# Designing a minibinder for a nucleoside diphosphate kinase regulator

The starting design is a 64-residue minibinder aimed at the nucleoside diphosphate kinase regulator of an unclassified Brevundimonas.

Target: MSPRPKIYIGAADHDRLSRLVGDMPGAGVAGLLQQELDRAVVEPEGRPARGAPLYRWLHYVDGRSETPRRIQIVMPQDADIDAGKVSILSHVGAGLIGLAEGRTIAWTDPSGAERRLTLVRIEEPEDG

Starting design: RFLKIYPKISRKEAEKYAEELAKKSTKYARDEDVIYIEDENYIYYFIRDPDDPNGYWIFPIRKK

Backbone model:
């Protein structure tokens, strides 16, 4: 069983995330995010998101938790824990980006601990 | 462009350094794992290792 499902990232998100991590070393969460971006399926703008995009309300479960949490994955400058806005550079953000509904991603972080996240739902976009 | 990479530092050192930078910052944002600080010349990313509650990576990036 592959522990790393395909991820789907829109072209604009992929571009800005690649620029963000291109200035960082390949270690820790930044290294994980670099790996995810390298393998991502990049999707053209204007299509419905197949994987968790930036700035979209998402529901996920962490490990064996039964209670979904509601967050947005945002660029680091927009992080706000009280508003549910989680940085793309956190383990939650980096793990969920581009993940499809119902899929689980698992990985061993640089400290050796296993991380498991399941994306439950990608909410519809807000009014455009 | 020039990238400087700090080694992982203690939480206490990271919080103190982040507090000093925040006094001069034009933008400050954070969640549990990441502190973002921006001033006129630099953006600083403090990234916590979630399995090492005493460790942060610091990545200062020079603004263009």
């Amino acid at each position: 069983m592959s522990p790393r499902p395909k991820i789907y990232i829109g072209a604009a998100d992929h571009d800005r995330l690649s620029r963000l991590v291109g200035d960082m070393p390949g270690a820790g969460v930044a290294g994980l995010l670099q790996q995810e971006l390298d393998r991502a399926v990049v999707e053209p703008e204007g299509r419905p998101a197949r994987g968790a995009p930036l700035y979209r309300w998402l529901h996920y479960v962490d490990g064996r938790s039964e209670t979904p949490r509601r967050i947005q994955i945002v660029m680091p400058q927009d992080a706000d824990i009280d508003a549910g806005k989680v940085s793309i550079l956190s383990h939650v953000g980096a793990g969920l980006i581009g993940l499809a509904e119902g899929r689980t991603i698992a990985w061993t972080d640089p400290s050796g601990a296993e991380r498991r996240l399941t994306l439950v739902r990608i909410e519809e976009p807000e009014d455009g | 462009r020039f990238l400087k990479i700090y080694p992982k530092i203690s939480r206490k050192e990271a919080e103190k350094y982040a507090e000093e930078l925040a006094k001069k910052s034009t933008k400050y944002a954070r969640d549990e794992d990441v502190i973002y600080i921006e001033d006129e010349n630099y953006i600083y990313y403090f990234i916590r290792d979630p399995d090492d509650p005493n460790g942060y990576w610091i990545f200062p990036i020079r603004k263009k």

The binder's strands lay V34, Y36, Y45, I47 and F59 against a largely nonpolar target surface that includes L20, M24, P25, P76 and L89. One binder loop hydrogen-bonds through D31 and D33 to the target's S87 and H91, while another brings P50 and D51 to the region around the target's H91, D109 and R115.

All structures here are computed, and every effect on binding is a prediction drawn from them. Each trial edits the incumbent, the best binder so far.

## Trial 1

The binder's strand residue Y36 packs against target P76 and Q77, and F59 against target M24 and P25. What should Y36R/F59W do to target engagement?

Result: Predicted engagement is far weaker, and the starting design stays. No reliable pose emerges. Arginine may suit the proline surface poorly, or tryptophan may be too bulky.

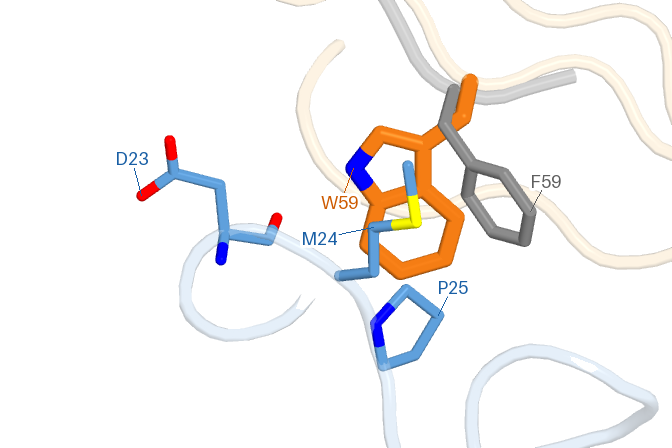
F59W, overlaid on the earlier pose near target D23, M24 and P25, with the old side chain gray, the new one orange and target residues blue. Here and below, any dashes link polar atoms that lie close in one sampled model; only those that persist from model to model count as bonds in the text.

## Trial 2

On the binder's strands, V34 touches target S87, L89 and S90, while Y45 covers target L20, M24, P76 and L89. Judged by predicted affinity, is V34E/Y45M worth synthesizing?

Result: No, it is expected to bind far worse, and it is dropped. Its placement is uncertain. A charge beside the target's L89 and the loss of a broad ring are both plausible causes.

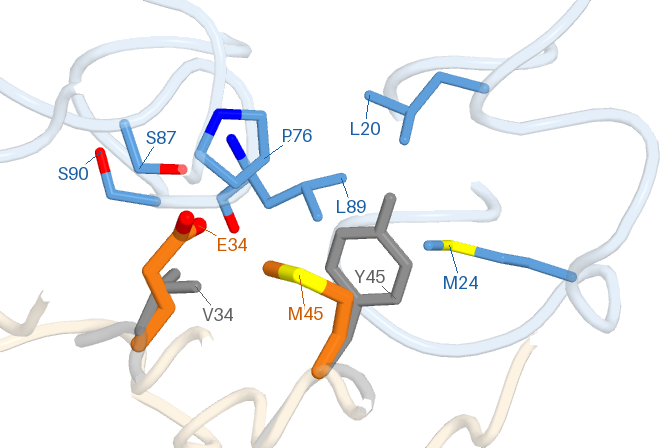
V34E/Y45M, overlaid on the earlier pose near target L20, M24, P76, S87, L89 and S90.

## Trial 3

The binder's F59 rests on target M24 and P25. Which is predicted to bind more tightly, F59Y or the incumbent?

Result: Neither; they look equivalent in the model, so the incumbent stays. Tyrosine keeps the same packing, suggesting room for its hydroxyl. Elsewhere, binder D51 loses its salt bridge to target R115.

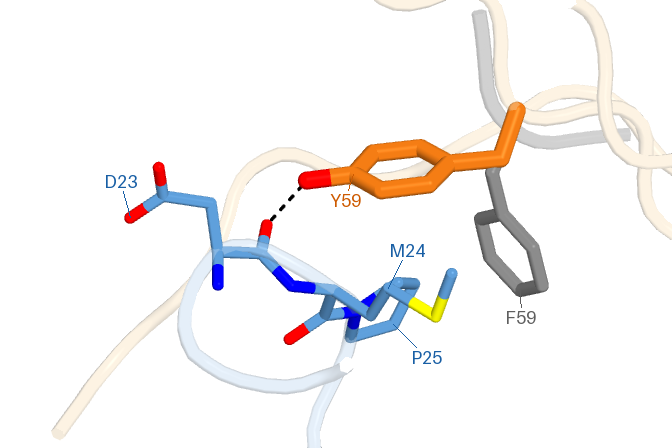
F59Y beside target D23, M24 and P25.

## Trial 4

The binder's loop residue D31 touches target A79 and hydrogen-bonds to the backbone of target S87; its neighbor E32 touches target I81. How should D31A/E32R affect engagement?

Result: It is predicted to weaken greatly, and the pair is discarded. The model finds no convincing pose. Alanine cannot make aspartate's side-chain hydrogen bond, though the neighboring charge reversal may also matter.

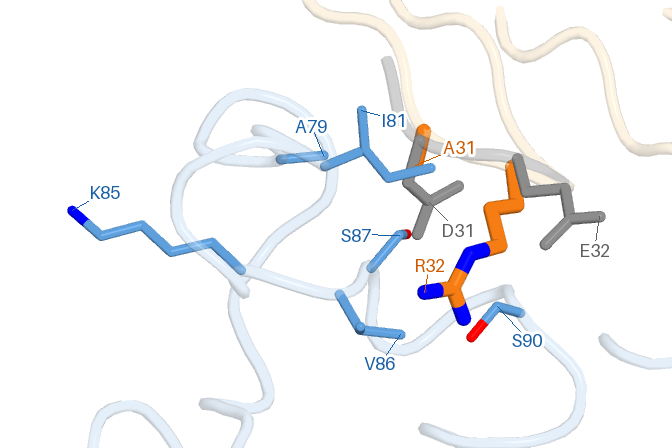
D31A/E32R, overlaid on the earlier pose near target A79, I81 and S87.

## Trial 5

The binder's loop residue D51 hydrogen-bonds to target S111, forms a salt bridge with R115 and touches A113, but lies against the like-charged D109. Binder F59 meets target M24 and P25. Does D51F/F59Y merit synthesis?

Result: Yes, it is predicted to bind more tightly, and it becomes the incumbent. F51 packs against target D109 and R115, Y59 keeps its partners, and binder P50 gains target V29. Since F59Y alone looked neutral, D51F probably drives the gain, perhaps by replacing charge repulsion with packing.

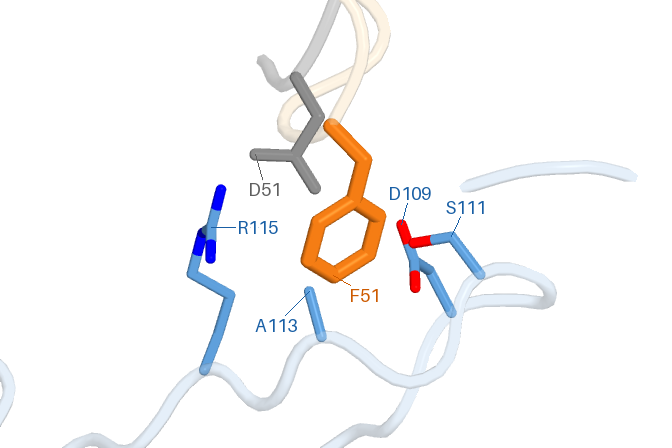
D51F beside target D109, S111, A113 and R115.

## Trial 6

On the binder's strands, A29 touches target Q77 and R48 only grazes target V29. Is A29M/R48L or the incumbent expected to be the tighter binder?

Result: The incumbent, by a large predicted margin. M29 adds target A79, and L48 remains peripheral. Binder P50 loses target H91, while F51 trades target R115 for P110. A disturbed loop might outweigh the added packing, but the contacts do not clearly explain so large a drop.

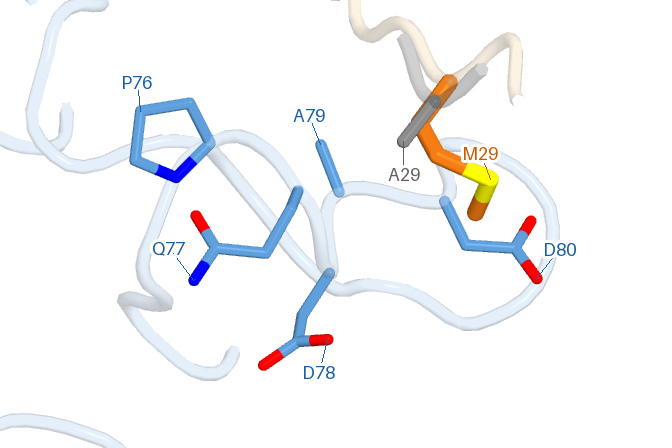
A29M beside target P76, Q77 and A79.

## Trial 7

The binder's Y45 spans target L20, M24, P76 and L89, and its strand neighbor I47 also meets that L89. What follows for engagement from Y45K/I47W?

Result: Computed engagement is far weaker, so neither edit is kept. No dependable pose is found. Lysine would bring charge into a nonpolar patch, and tryptophan could crowd it.

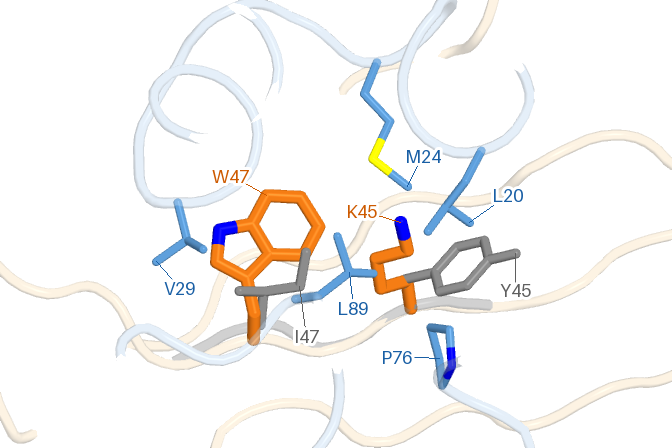
Y45K/I47W, overlaid on the earlier pose near target L20, M24, V29, P76 and L89.

## Trial 8

The binder's loop residue I5 touches target P25, and Y59 touches target M24 and P25. Is I5V/Y59F worth making if the goal is higher predicted affinity?

Result: Probably not; predicted binding is about the same, and the incumbent stays. V5 has no consistent target contact, while F59 packs as tyrosine did. Both the I5 contact and the hydroxyl seem dispensable here.

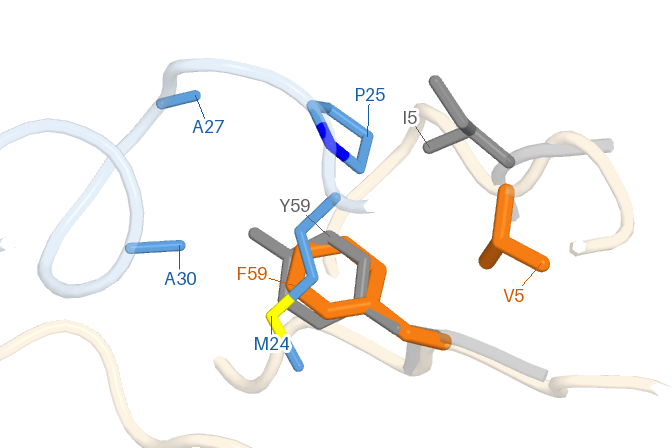
I5V/Y59F near target M24, P25, A27 and A30.

## Trial 9

In the incumbent, D31 touches target A79, I81 and V86 and hydrogen-bonds to the target's S87 backbone. Binder Y36 lies on target P76 and Q77. How does D31H/Y36Q compare?

Result: The incumbent is predicted to bind far more tightly and is retained. The variant cannot be placed with confidence. Histidine may not reproduce the hydrogen bond, and glutamine offers the proline no ring.

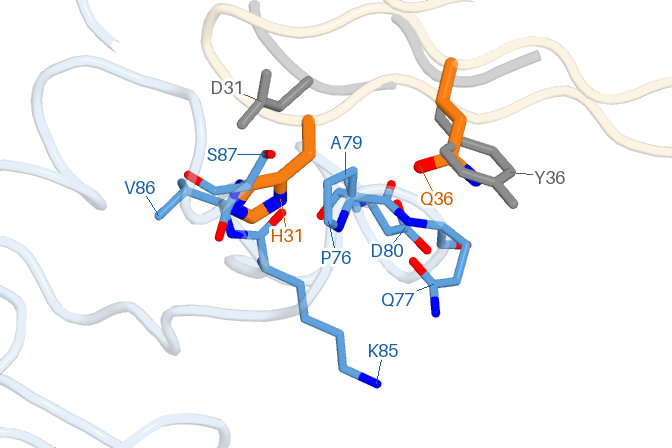
D31H/Y36Q, overlaid on the earlier pose near target P76, Q77, A79 and S87.

## Trial 10

In the binder's loops, I5 contacts target P25 and E32 now just brushes target I81. What should I5P/E32Y do to engagement?

Result: Little change is predicted, and the incumbent stands. P5 makes no lasting contact, and Y32 stays marginal. Binder P50 loses a backbone hydrogen bond to target R115, and F51 loses its packing there, suggesting these contacts are not essential.

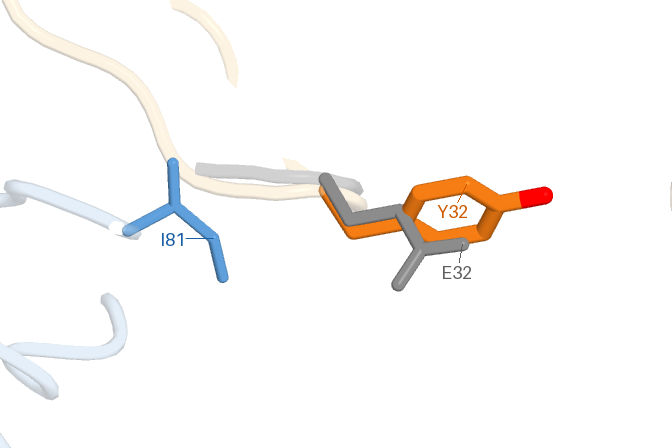
E32Y beside target I81.

## Trial 11

The binder's D31 bonds to the target's S87 backbone amid A79, I81 and V86, and Y36 covers target P76 and Q77. Would D31W/Y36E be worth synthesizing?

Result: No, expected binding is far worse, and both edits are dropped. There is no trustworthy pose. Tryptophan may overfill the aspartate's site, while glutamate replaces aromatic packing with charge.

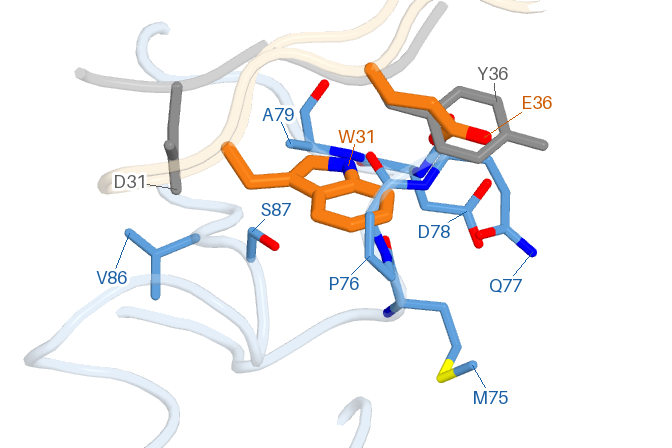
D31W/Y36E, overlaid on the earlier pose near target P76, Q77, A79, V86 and S87.

## Trial 12

The binder's Y45 reaches target L20, M24, P76 and L89, and F51 lies against target D109 and R115. Which is expected to bind more tightly, Y45L/F51I or the incumbent?

Result: The incumbent, according to the model, and it stays. L45 keeps only target P76 and L89, and I51 shifts to target P110. Binder P50 loses target H91 and its backbone bond to R115. The smaller side chains apparently cover less than the rings, though their effects are not separated.

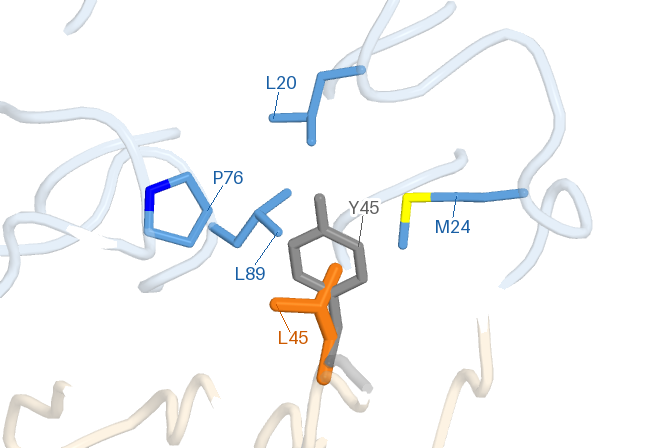
Y45L beside target L20, M24, P76 and L89.

## Trial 13

The binder's loop residue P50 touches target V29 and H91 and makes a backbone hydrogen bond to target R115. Its strand residue G55 has no regular target contact. How should P50M/G55I change engagement?

Result: Predicted engagement is stronger, making this the incumbent. M50 packs against target V29, L32 and W107, while I55 stays off the interface. Binder F51 gains target W107 and T108, I61 gains target D23, and Y59 loses target P25. Methionine plausibly reaches deeper into a hydrophobic patch, but G55I could help indirectly.

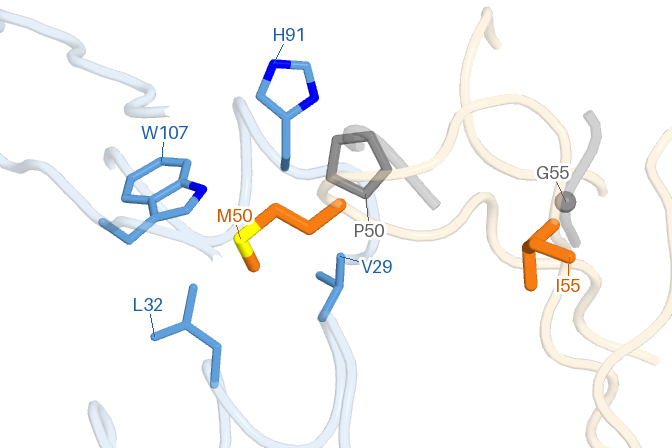
P50M/G55I, with target V29, L32, H91 and W107.

## Trial 14

The binder's D31 touches target A79 and I81 and bonds to the S87 backbone; Y45 covers target L20, M24, P76 and L89. Is D31H/Y45R a candidate for synthesis?

Result: No, it is predicted to bind far worse and is set aside. Its pose is unresolved. Arginine would put charge among nonpolar residues, and histidine may forfeit the hydrogen bond.

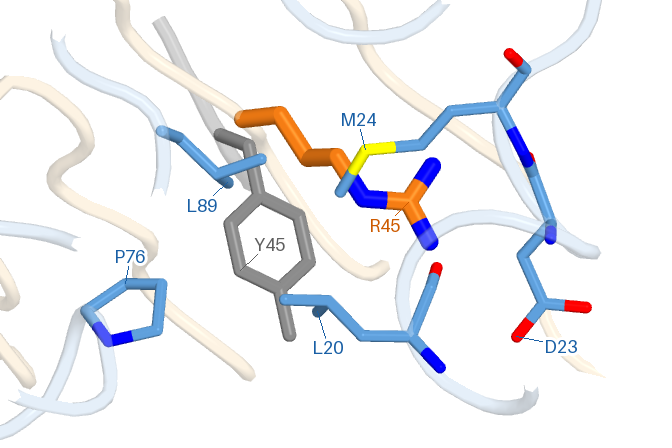
Y45R, overlaid on the earlier pose near target L20, M24, P76 and L89.

## Trial 15

E19 sits on the binder's helix without a persistent target contact. Does E19K or the incumbent have the higher computed affinity?

Result: Neither; their predicted binding is similar, so E19 stays. K19 is also off the interface, which may explain the tolerated charge reversal. Binder K27 gains a hydrogen bond to the target's Q77 backbone without evident benefit.

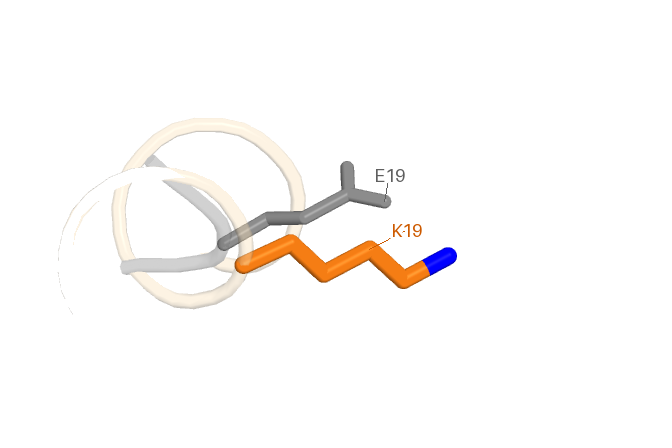
E19K, with no target residue close enough to draw.

## Trial 16

The binder's strand residue I58 makes no consistent target contact. What should I58L do to engagement?

Result: Engagement is expected to be stronger, and the variant becomes the incumbent. L58 also stays off the target, but neighboring Y59 regains target P25. Leucine may adjust how the strand sits; the contacts alone do not establish why it helps.

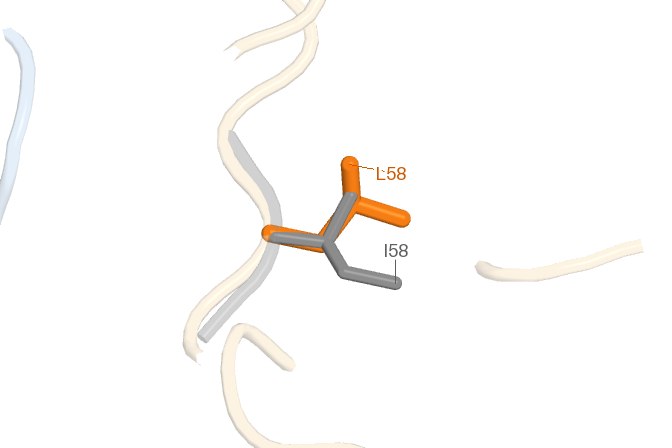
I58L, with no target residue close enough to draw.

## What the target wants

The best design carries P50M/D51F/G55I/I58L/F59Y and is predicted to bind far better than the start, with a confidently modeled interface.

Final design: RFLKIYPKISRKEAEKYAEELAKKSTKYARDEDVIYIEDENYIYYFIRDMFDPNIYWLYPIRKK

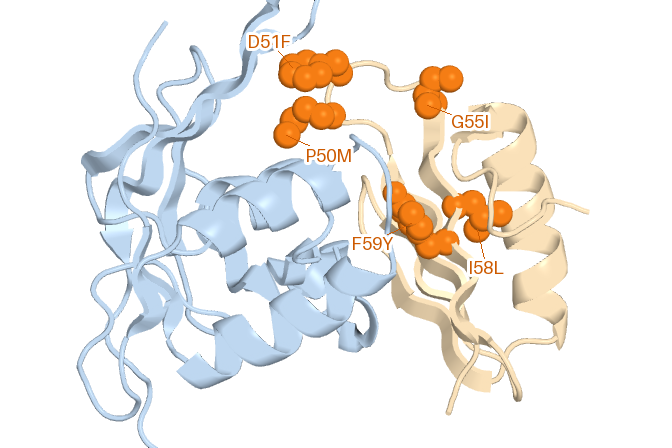
The final complex, with the target pale blue, the binder pale orange and the changed side chains as orange spheres.

The predictions favor a nonpolar binder core: Y45 over target L20, M24, P76 and L89, flanked by V34 and I47, with Y36 on target P76 and Q77. Binder D31 and D33 supply hydrogen bonds to target S87 and H91. Every variant replacing D31, Y36 or Y45 fares worse, though always alongside another edit.

Near the target's W107, the models favor a long hydrophobic side chain at binder position 50 and an aromatic one at 51. At binder position 59, phenylalanine and tyrosine perform similarly; the final Y59 hydrogen-bonds to the target's P25 backbone, while binder W57 covers target G26, A27 and G28. Leucine is preferred to isoleucine at binder position 58, and positions 5, 19 and 32 appear more tolerant.

The predictions argue against charge in the nonpolar core, shrinking its rings, giving up the D31 hydrogen bond, or crowding the target's D109 with an acidic side chain.